Reading an antibody interface on a DUF86 domain-containing protein

The antibody Fv in this study covered a largely helical surface of a DUF86 domain-containing protein from Chloroflexota. That surface, which also took in the loops between the helices, mixed leucines, valines and aromatic rings with acidic, basic and other polar side chains.

Target sequence: MTRGQQIYCRDILDRIRRIESYTSGGREAFIASELSQDGVIRSLEVIGEVVKRMDLSLLAQHPDIAWSDFAGFRDVLIHQYNNVRIDLVWRFAQEDLPALKQAVTALLRHLEDAADSSGALSDG

Starting design: VH: QVQLQQWGAGLLKPSETLSLTCAVYGGLVRGFSYSWIRQPPGKGLEWIGEINPIEITNYNPSLKSRVTMSVDTSKNQFSLKVSSVTAADTAVYFCARRIPLYQGPGVWGKGTTVTVSS VL: QSVLTQPPSASGTPGQRVSISCSGSSSNIGSSAVWWYQQLPGTAPKLLIFENNQRPSGVPDRFSGSKSGTSASLAISGLRSEDEADYYCAAFDKSDFRGVFGTGTKVTVL

Predicted structure:
């Protein structure tokens, strides 16, 4: 159980790292690149699916994060794709992902510390 | 904890535009989904619409042609406009925010009574 | 127009159990979670049940929810005078990508 939640945290962080890479060229480059746009959108979809699988007790430790909105992104981005504005996807990635990254990093540390304290150390 | 404070014009004439504002306290408006819900006198709750963190809007089909929702991140507010009002738009209007762990409205404003004269 | 159908009223005496049904379709209750709201007179609705059967902190355990197929139910056990209120179910409708509310049930404590 704890290991599955650690994996989910790492999956989210890996997808955030990909978004950071896809957006590293700045706003104009992102708006001009359908490849970068698709990469960010796909990464947000994956983050949403992973959040759906995380324990509510863990998510509750960070009540300032809009977990249910992240969880819903897959449905929005797939089924309402005609309404997606790329400039707002850019803004969301720049302004809202840093808080998610901080919260998931803290959750991962919490889970790693709990595993160490239980005496189930280094079983990797 | 997050609180919502709402305001707007309470008395309108037919054909005017209803404009309501909801301010977010104890958190940022950005990154969440918001809803407007109304309740005509003596009647039930009617969902008007929702706006998500990337400003995709979904409106009640019966109102869709007259409704606009928006978010103003600089003022930490979100708003509702309903154009071409009639007496049928007389209701208490509530703003609401999705609670982080729930998929539906969880934090509600106290309501704004709107009356459209006949 | 998609709505969730509830009985217009329900009643009981103190200590009794009252159940409120909520009937929908495959595109809403059948495929999405159900919420329940309590609305005391003159106030905004308050979340009572989320995710079909979960209670937020502060909601007494005498309130319980359930879902089966395209229908949901709210039960109030040990009915008290303070439970006299209007109760609404709600769900997301995937065919229209919108939230829908039930028609509402007025609970009277006799």
């Amino acid at each position: 159980m704890t290991r599955g939640q650690q994996i989910y945290c790492r999956d989210i962080l890996d997808r955030i790292r990909r978004i950071e890479s896809y957006t590293s060229g700045g706003r104009e480059a992102f708006i001009a690149s359908e490849l970068s746009q698709d990469g960010v959108i796909r990464s947000l979809e994956v983050i949403g699916e992973v959040v759906k699988r995380m324990d509510l007790s863990l998510l509750a430790q960070h009540p300032d994060i809009a977990w249910s909105d992240f969880a819903g992104f897959r449905d929005v981005l797939i089924h309402q794709y005609n309404n997606v504005r790329i400039d707002l996807v850019w803004r969301f990635a720049q302004e809202d992902l840093p808080a998610l990254k901080q919260a998931v990093t803290a959750l991962l540390r919490h889970l790693e510390d709990a595993a160490d304290s239980s005496g189930a150390l280094s079983d990797g | 904890q997050v609180q919502l404070q709402q305001w707007g014009a309470g008395l309108l004439k037919p054909s005017e535009t209803l404009s309501l504002t909801c301010a977010v306290y104890g958190g940022l408006v950005r990154g969440f989904s918001y809803s407007w819900i109304r309740q005509p006198p003596g009647k039930g709750l009617e969902w008007i619409g929702e706006i998500n963190p990337i400003e995709i809007t979904n409106y009640n089909p019966s109102l869709k042609s007259r409704v606009t929702m928006s978010v103003d991140t600089s003022k930490n507010q979100f708003s509702l406009k309903v154009s071409s009002v009639t007496a049928a738009d007389t209701a208490v209007y509530f703003c609401a925010r999705r609670i982080p762990l729930y998929q539906g409205p969880g934090v509600w404003g106290k309501g704004t009574t709107v009356t459209v004269s006949s | 127009q998609s709505v969730l159908t509830q009985p217009p009223s329900a009643s009981g005496t103190p200590g009794q159990r009252v159940s409120i049904s909520c009937s929908g379709s495959s595109s809403n209750i059948g495929s999405s979670a159900v919420w329940w709201y309590q609305q005391l007179p003159g106030t905004a609705p308050k979340l009572l049940i989320f995710e079909n059967n979960q209670r937020p902190s502060g909601v007494p355990d005498r309130f319980s929810g359930s879902k089966s197929g395209t229908s949901a139910s709210l039960a109030i056990s040990g009915l008290r005078s303070e439970d006299e209120a209007d109760y609404y179910c709600a769900a997301f409708d995937k065919s229209d990508f919108r939230g829908v509310f039930g028609t509402g049930t007025k609970v009277t404590v006799l």

Binder residues carry the prefix H: for the heavy chain or L: for the light chain, while target residues have no prefix, so L59 is a leucine of the target. Numbering is sequential along each chain and follows no antibody scheme. All structures were computed, and the effect of each substitution was inferred from the modelled interface, with nothing measured. Each candidate was ranked against the template, the best design up to that point.

The first candidate carried H:P53R in CDR-H2, where the proline had rested against D69, F73 and F92. Computed binding went down sharply, and the starting design remained the template. The candidate could not be placed reliably on the target, so there were no new contacts to read. A long, charged arginine was probably hard to accommodate beside aromatic rings, and the loop may also have missed the rigidity of proline.

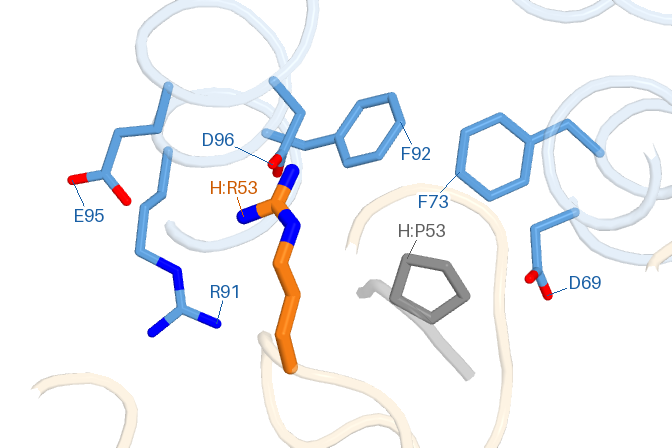
H:P53R laid onto the template's pose near D69, F73 and F92, with the old side chain gray, the new one orange and target residues blue. Only one of the repeated predictions is pictured each time, with dashes for its possible hydrogen bonds; only those that persist from model to model count as bonds in the text.

Next door, H:N52V replaced an asparagine that had only grazed V76. The predicted effect was negative, and the asparagine stayed. Valine made fuller contact with V76, and L:F97 reached D75 and V76, but H:E55 lost its salt bridge to R91 and H:I56 traded N83 for Q80. The added hydrophobic contact may have come at the cost of disturbing the rest of CDR-H2.

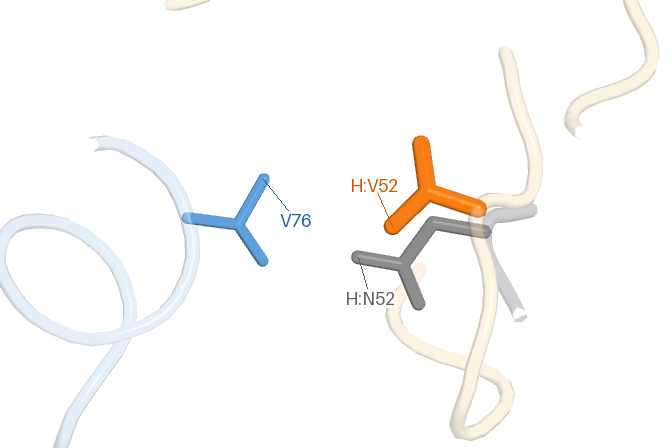
H:N52V beside target residue V76.

In CDR-H3, H:L101E changed a leucine that had nestled among L59, A60 and W67. The modelled interaction became much weaker, and the substitution was dropped. No dependable binding arrangement emerged. The likely reason was that glutamate must shed water to enter a hydrophobic patch, and these side chains offered its charge nothing in return.

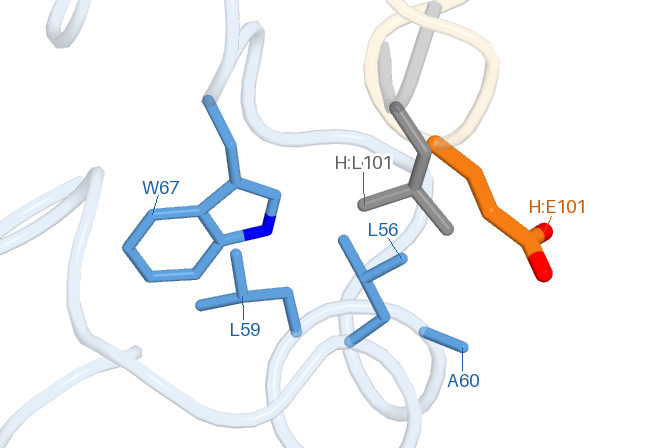
H:L101E with target residues L56, L59, A60 and W67.

H:N58L altered a CDR-H2 asparagine that had formed a hydrogen bond with Q80. It was expected to hurt binding and was not kept. Leucine still lay against Q80, and H:I56 shifted its contact from N83 to Q80. Leucine is close to asparagine in size but has no side-chain donor or acceptor, so simple packing was probably a poor exchange for the hydrogen bond.

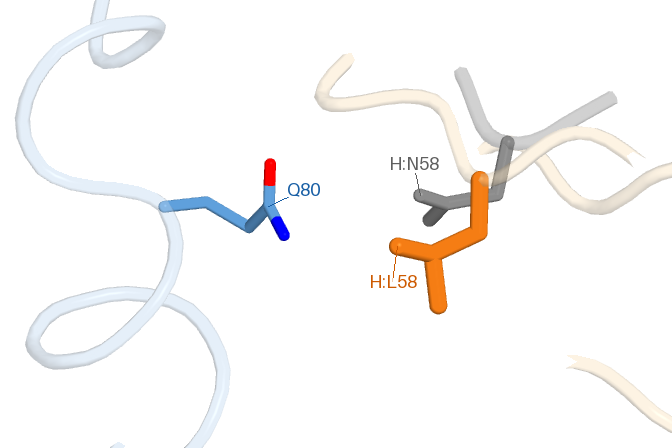
H:N58L next to Q80 of the target.

Also in CDR-H2, H:I54L exchanged an isoleucine that had touched F73, L88 and F92 for its isomer. Computed binding went up, and this candidate became the template. Leucine kept F73 and F92 but let go of L88, while elsewhere L:F97 gained D75 and H:I56 lost V76. These contacts did not clearly explain the gain. Leucine branches one carbon farther from the backbone, which may have given a more comfortable fit against the rings.

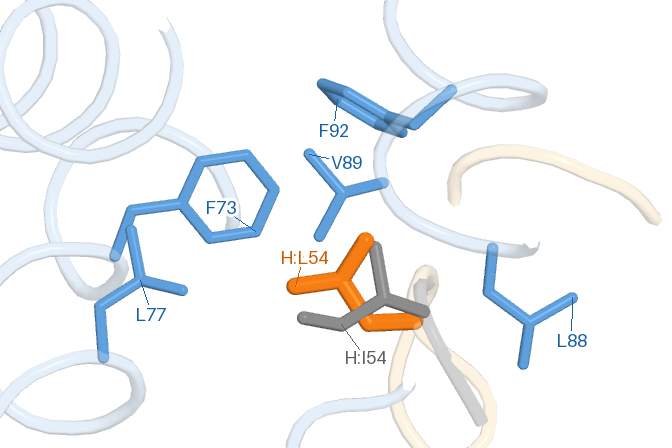
H:I54L among target residues F73, L77, L88, V89 and F92.

On the template that now held H:L54, H:I56P replaced a CDR-H2 isoleucine lying against N83 and V84. The substitution was predicted to be very harmful and was set aside. The modelled complex was too uncertain for its contacts to be interpreted. Proline shortens the hydrophobic reach, removes a backbone NH and restricts the backbone's angles, any of which could have unsettled this loop.

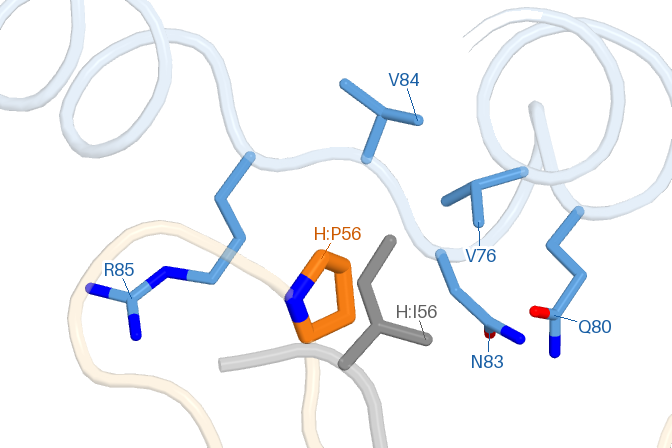
H:I56P laid onto the template's pose near V76, Q80, N83, V84 and R85.

H:P53L returned to the proline that sat against D69, F73 and F92. The modelled interaction got weaker, so proline was retained. Leucine kept those partners and added F70, but H:R30 lost a hydrogen bond to the E95 backbone and came close to the like-charged R91, while H:I99 lost its backbone hydrogen bond to S68. Hydrophobic chemistry seemed reasonable here, but the extra bulk may have nudged other loops out of position.

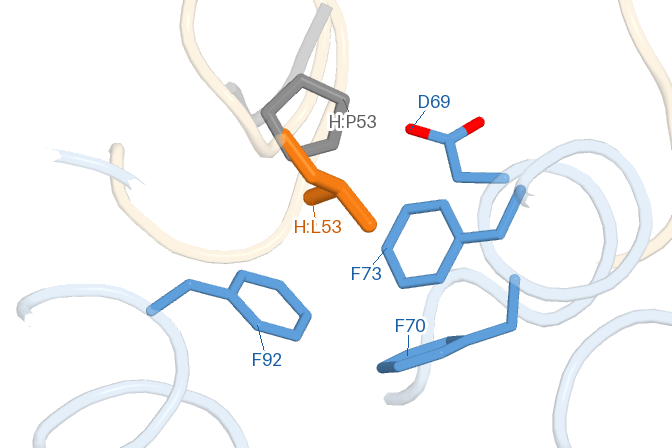
H:P53L with target residues D69, F70, F73 and F92.

In CDR-H1, H:R30Y replaced an arginine that had formed salt bridges with E95 and D96, lain along E95 and hydrogen-bonded to its backbone. The predicted effect was strongly negative, and the template was unchanged. The prediction gave no trustworthy placement on the target. Tyrosine is large but neutral, and presumably could not stand in for the arginine's guanidinium group at this acidic spot.

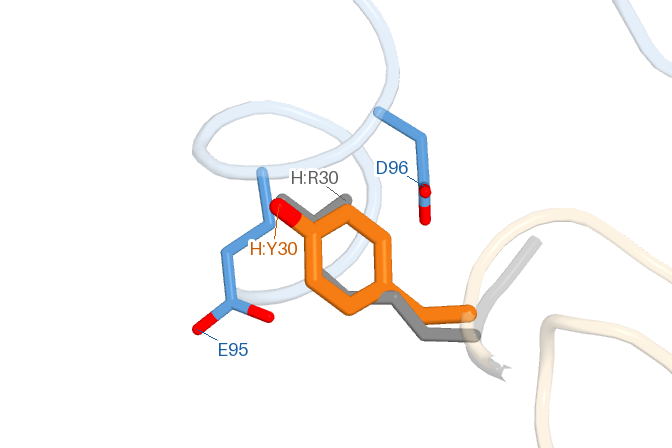
H:R30Y near target residues E95 and D96.

H:R30K put lysine in place of the same arginine, the partner of E95 and D96. Computed binding fell steeply, and arginine again stayed. Lysine preserved the hydrogen bond to the E95 backbone but lost the salt bridges and the packing, and a backbone-to-backbone hydrogen bond between H:P100 and S68 also disappeared. Positive charge alone appeared insufficient. The broad, flat end of arginine can engage several acceptors at once, a geometry that lysine's compact amine probably could not reproduce.

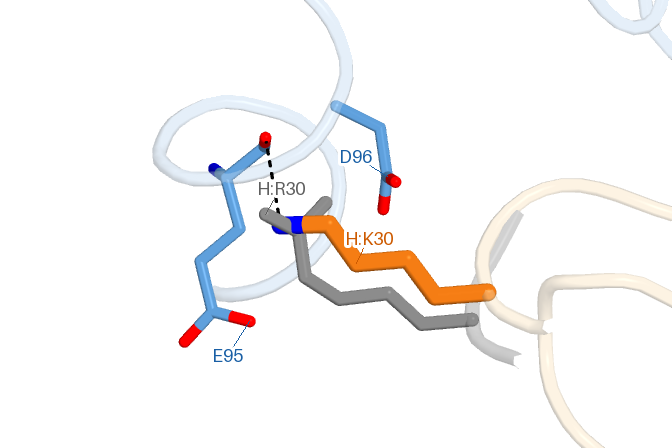
H:R30K alongside E95 and D96 of the target.

In CDR-L3, L:F97E changed a phenylalanine that had leaned on D75, V76 and Q80. The predicted effect was about neutral, and the template kept its phenylalanine. Glutamate merely brushed H79. Meanwhile H:E55 gained a salt bridge to R85, H:I56 picked up V76 and Q80, and H:N58 lost its hydrogen bond to Q80. Either the ring had contributed little, or the heavy-chain adjustments made up for its absence.

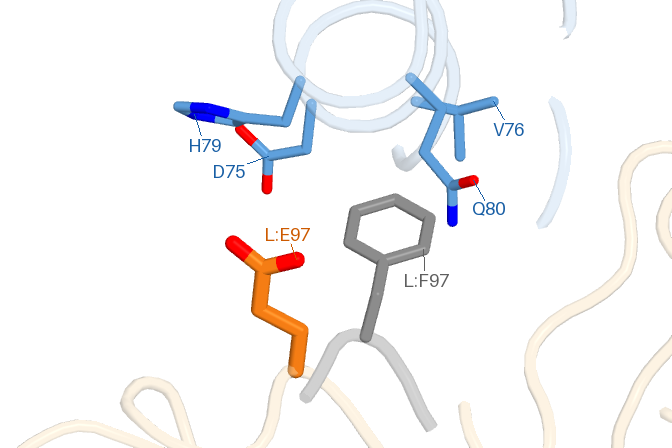
L:F97E with target residues D75, V76, H79 and Q80.

H:R98K exchanged a CDR-H3 arginine that had formed a salt bridge with D69. It was predicted to be harmless, but brought no advantage and was not carried forward. Lysine made the same salt bridge. In contrast to position H:30, this site seemed to ask only for a positive charge within reach of the aspartate, which showed how much a conservative substitution can depend on its surroundings.

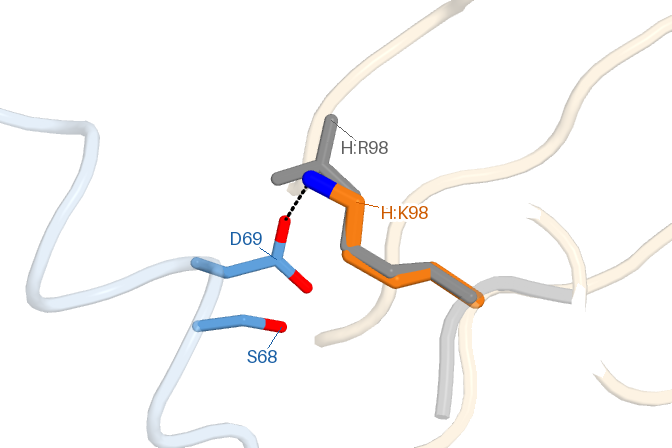
H:R98K beside target residues S68 and D69.

H:P53Q placed glutamine where the proline met D69, F73 and F92. The modelled interaction became far weaker, and the candidate was discarded. Glutamine touched the same residues and even added a hydrogen bond to the D69 backbone, so the contacts alone did not account for the loss. Taken with arginine and leucine, it suggested that this position preferred a compact, rigid residue, and that polarity beside the rings added to the cost of replacing proline.

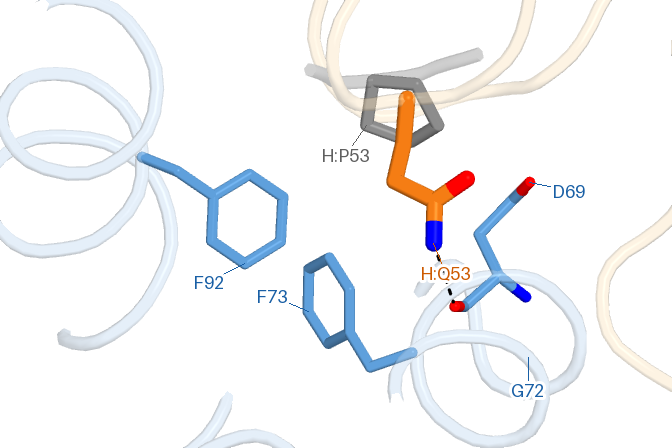
H:P53Q among target residues D69, G72, F73 and F92.

H:L54M revisited the leucine resting on F73 and F92. This substitution was expected to hurt, and leucine remained in the template. Methionine reached the same rings, although H:R30 lost its hydrogen bond to the E95 backbone. Isoleucine, leucine and methionine are all hydrophobic and similar in size, so the preference for leucine probably came from shape, with the flexible, unbranched methionine fitting less snugly.

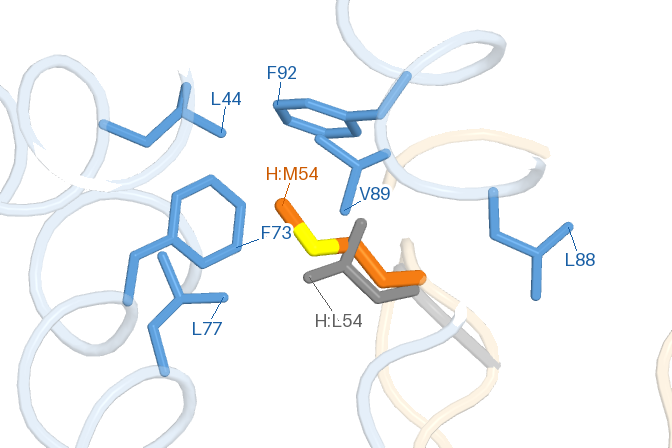
H:L54M with target residues L44, F73, L77, L88, V89 and F92.

In CDR-H1, H:G31R added a side chain to a glycine that had made only glancing contact with A66, D69 and D96. The modelled interaction got stronger, and H:G31R/H:I54L became the template. The arginine formed a salt bridge with D96 and a hydrogen bond to the E95 backbone. Among other shifts, H:E55 paired with R85 and H:R98 bonded to the S68 backbone, while H:R30 and L:F97 gave up some packing. The gain could have reflected the new polar contacts, or simply a steadier loop once the flexible glycine was gone.

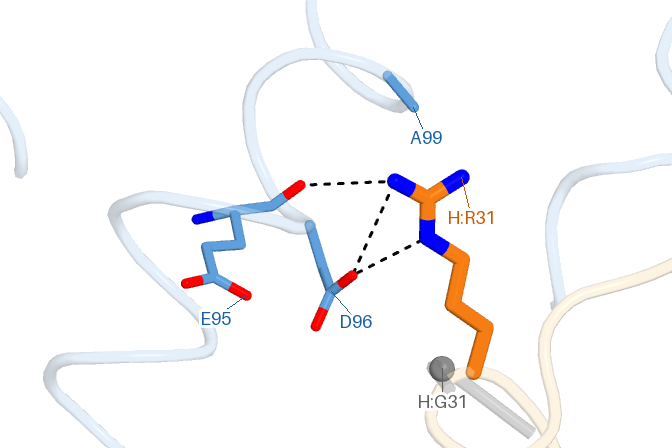
H:G31R near target residues E95, D96 and A99.

H:R31Q then replaced that arginine, with its links to D96 and the E95 backbone, by a neutral glutamine. Computed binding stayed about level, and arginine was kept. Glutamine only skimmed A66, D69 and D96, much as glycine had, yet did about as well as arginine. The salt bridge therefore looked dispensable, and the earlier gain more likely came from replacing glycine with a residue that has a side chain.

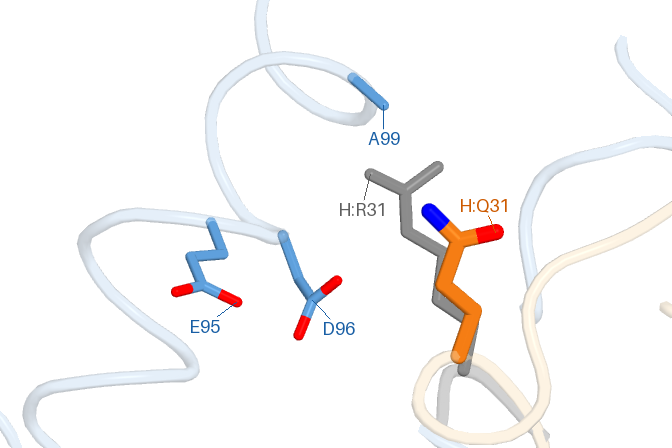
H:R31Q with E95, D96 and A99 of the target.

In CDR-H3, H:I99H changed an isoleucine that had met the target through a hydrogen bond from its backbone to S68. The predicted effect was strongly positive, and the substitution joined the template. Histidine kept that bond, and neighbouring H:P100 gained a backbone hydrogen bond to S68. The histidine side chain itself made no contact with the target, leaving the size of the gain largely unexplained. It may have favored a loop shape that presented the backbone better.

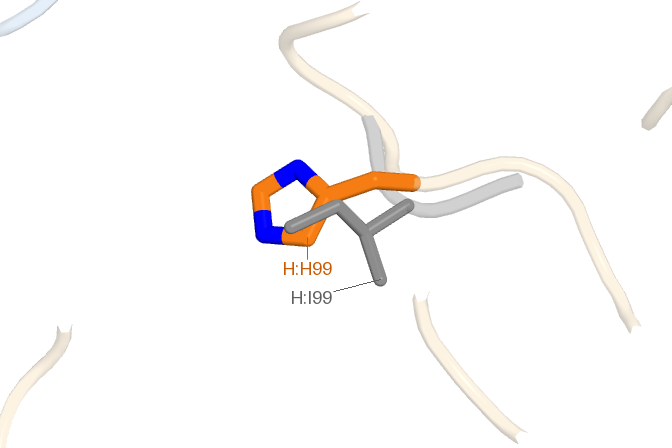
H:I99H, with no target residue close enough to be drawn.

Farther along that loop, H:Y102G removed the side chain of a tyrosine whose backbone had hydrogen-bonded to S68. The modelled interaction was essentially unchanged, and the tyrosine stayed. Glycine made the same bond, which suggested that the backbone did the work here and that the ring added little.

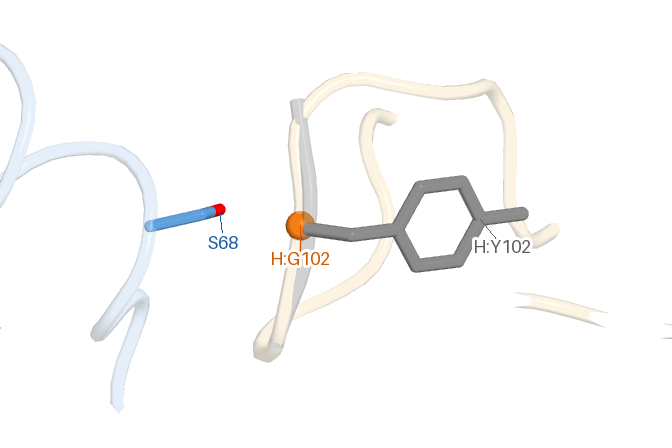
H:Y102G beside target residue S68.

The best design overall carried H:G31R/H:I54L/H:I99H. Its computed binding was far stronger than that of the starting design, and its interface was predicted with confidence.

Final design: VH: QVQLQQWGAGLLKPSETLSLTCAVYGGLVRRFSYSWIRQPPGKGLEWIGEINPLEITNYNPSLKSRVTMSVDTSKNQFSLKVSSVTAADTAVYFCARRHPLYQGPGVWGKGTTVTVSS VL: QSVLTQPPSASGTPGQRVSISCSGSSSNIGSSAVWWYQQLPGTAPKLLIFENNQRPSGVPDRFSGSKSGTSASLAISGLRSEDEADYYCAAFDKSDFRGVFGTGTKVTVL

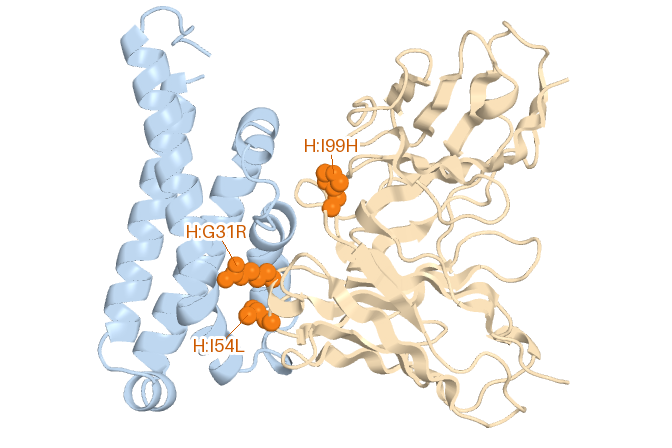
The whole final complex, with the target pale blue, the binder pale orange and the side chains of H:G31R/H:I54L/H:I99H as orange spheres.

Taken together, the predictions favored a binder that engaged this target mainly through the heavy chain. The acidic E95 and D96 called specifically for arginine at H:30, whereas H:31 did about equally well with arginine or glutamine in place of glycine, and D69 accepted arginine or lysine at H:98. The aromatic patch of F73 and F92 was best served by compact proline at H:53 and leucine at H:54. Isoleucine at H:56 and asparagines at H:52 and H:58, the latter bonding to Q80, outranked the alternatives tried. In CDR-H3, the predictions favored a hydrophobic leucine at H:101 against L59 and A60, and histidine at H:99 within a stretch of backbone bonded to W67 and S68. H:F32 and H:S33 also contacted the target but were never varied, while the rings at H:102 and L:97 appeared optional.

The predictions argued against larger or polar residues at H:53, methionine at H:54, proline at H:56, negative charge at H:101, hydrophobic replacements for the asparagines at H:52 and H:58, and giving up the arginine at H:30, even for lysine.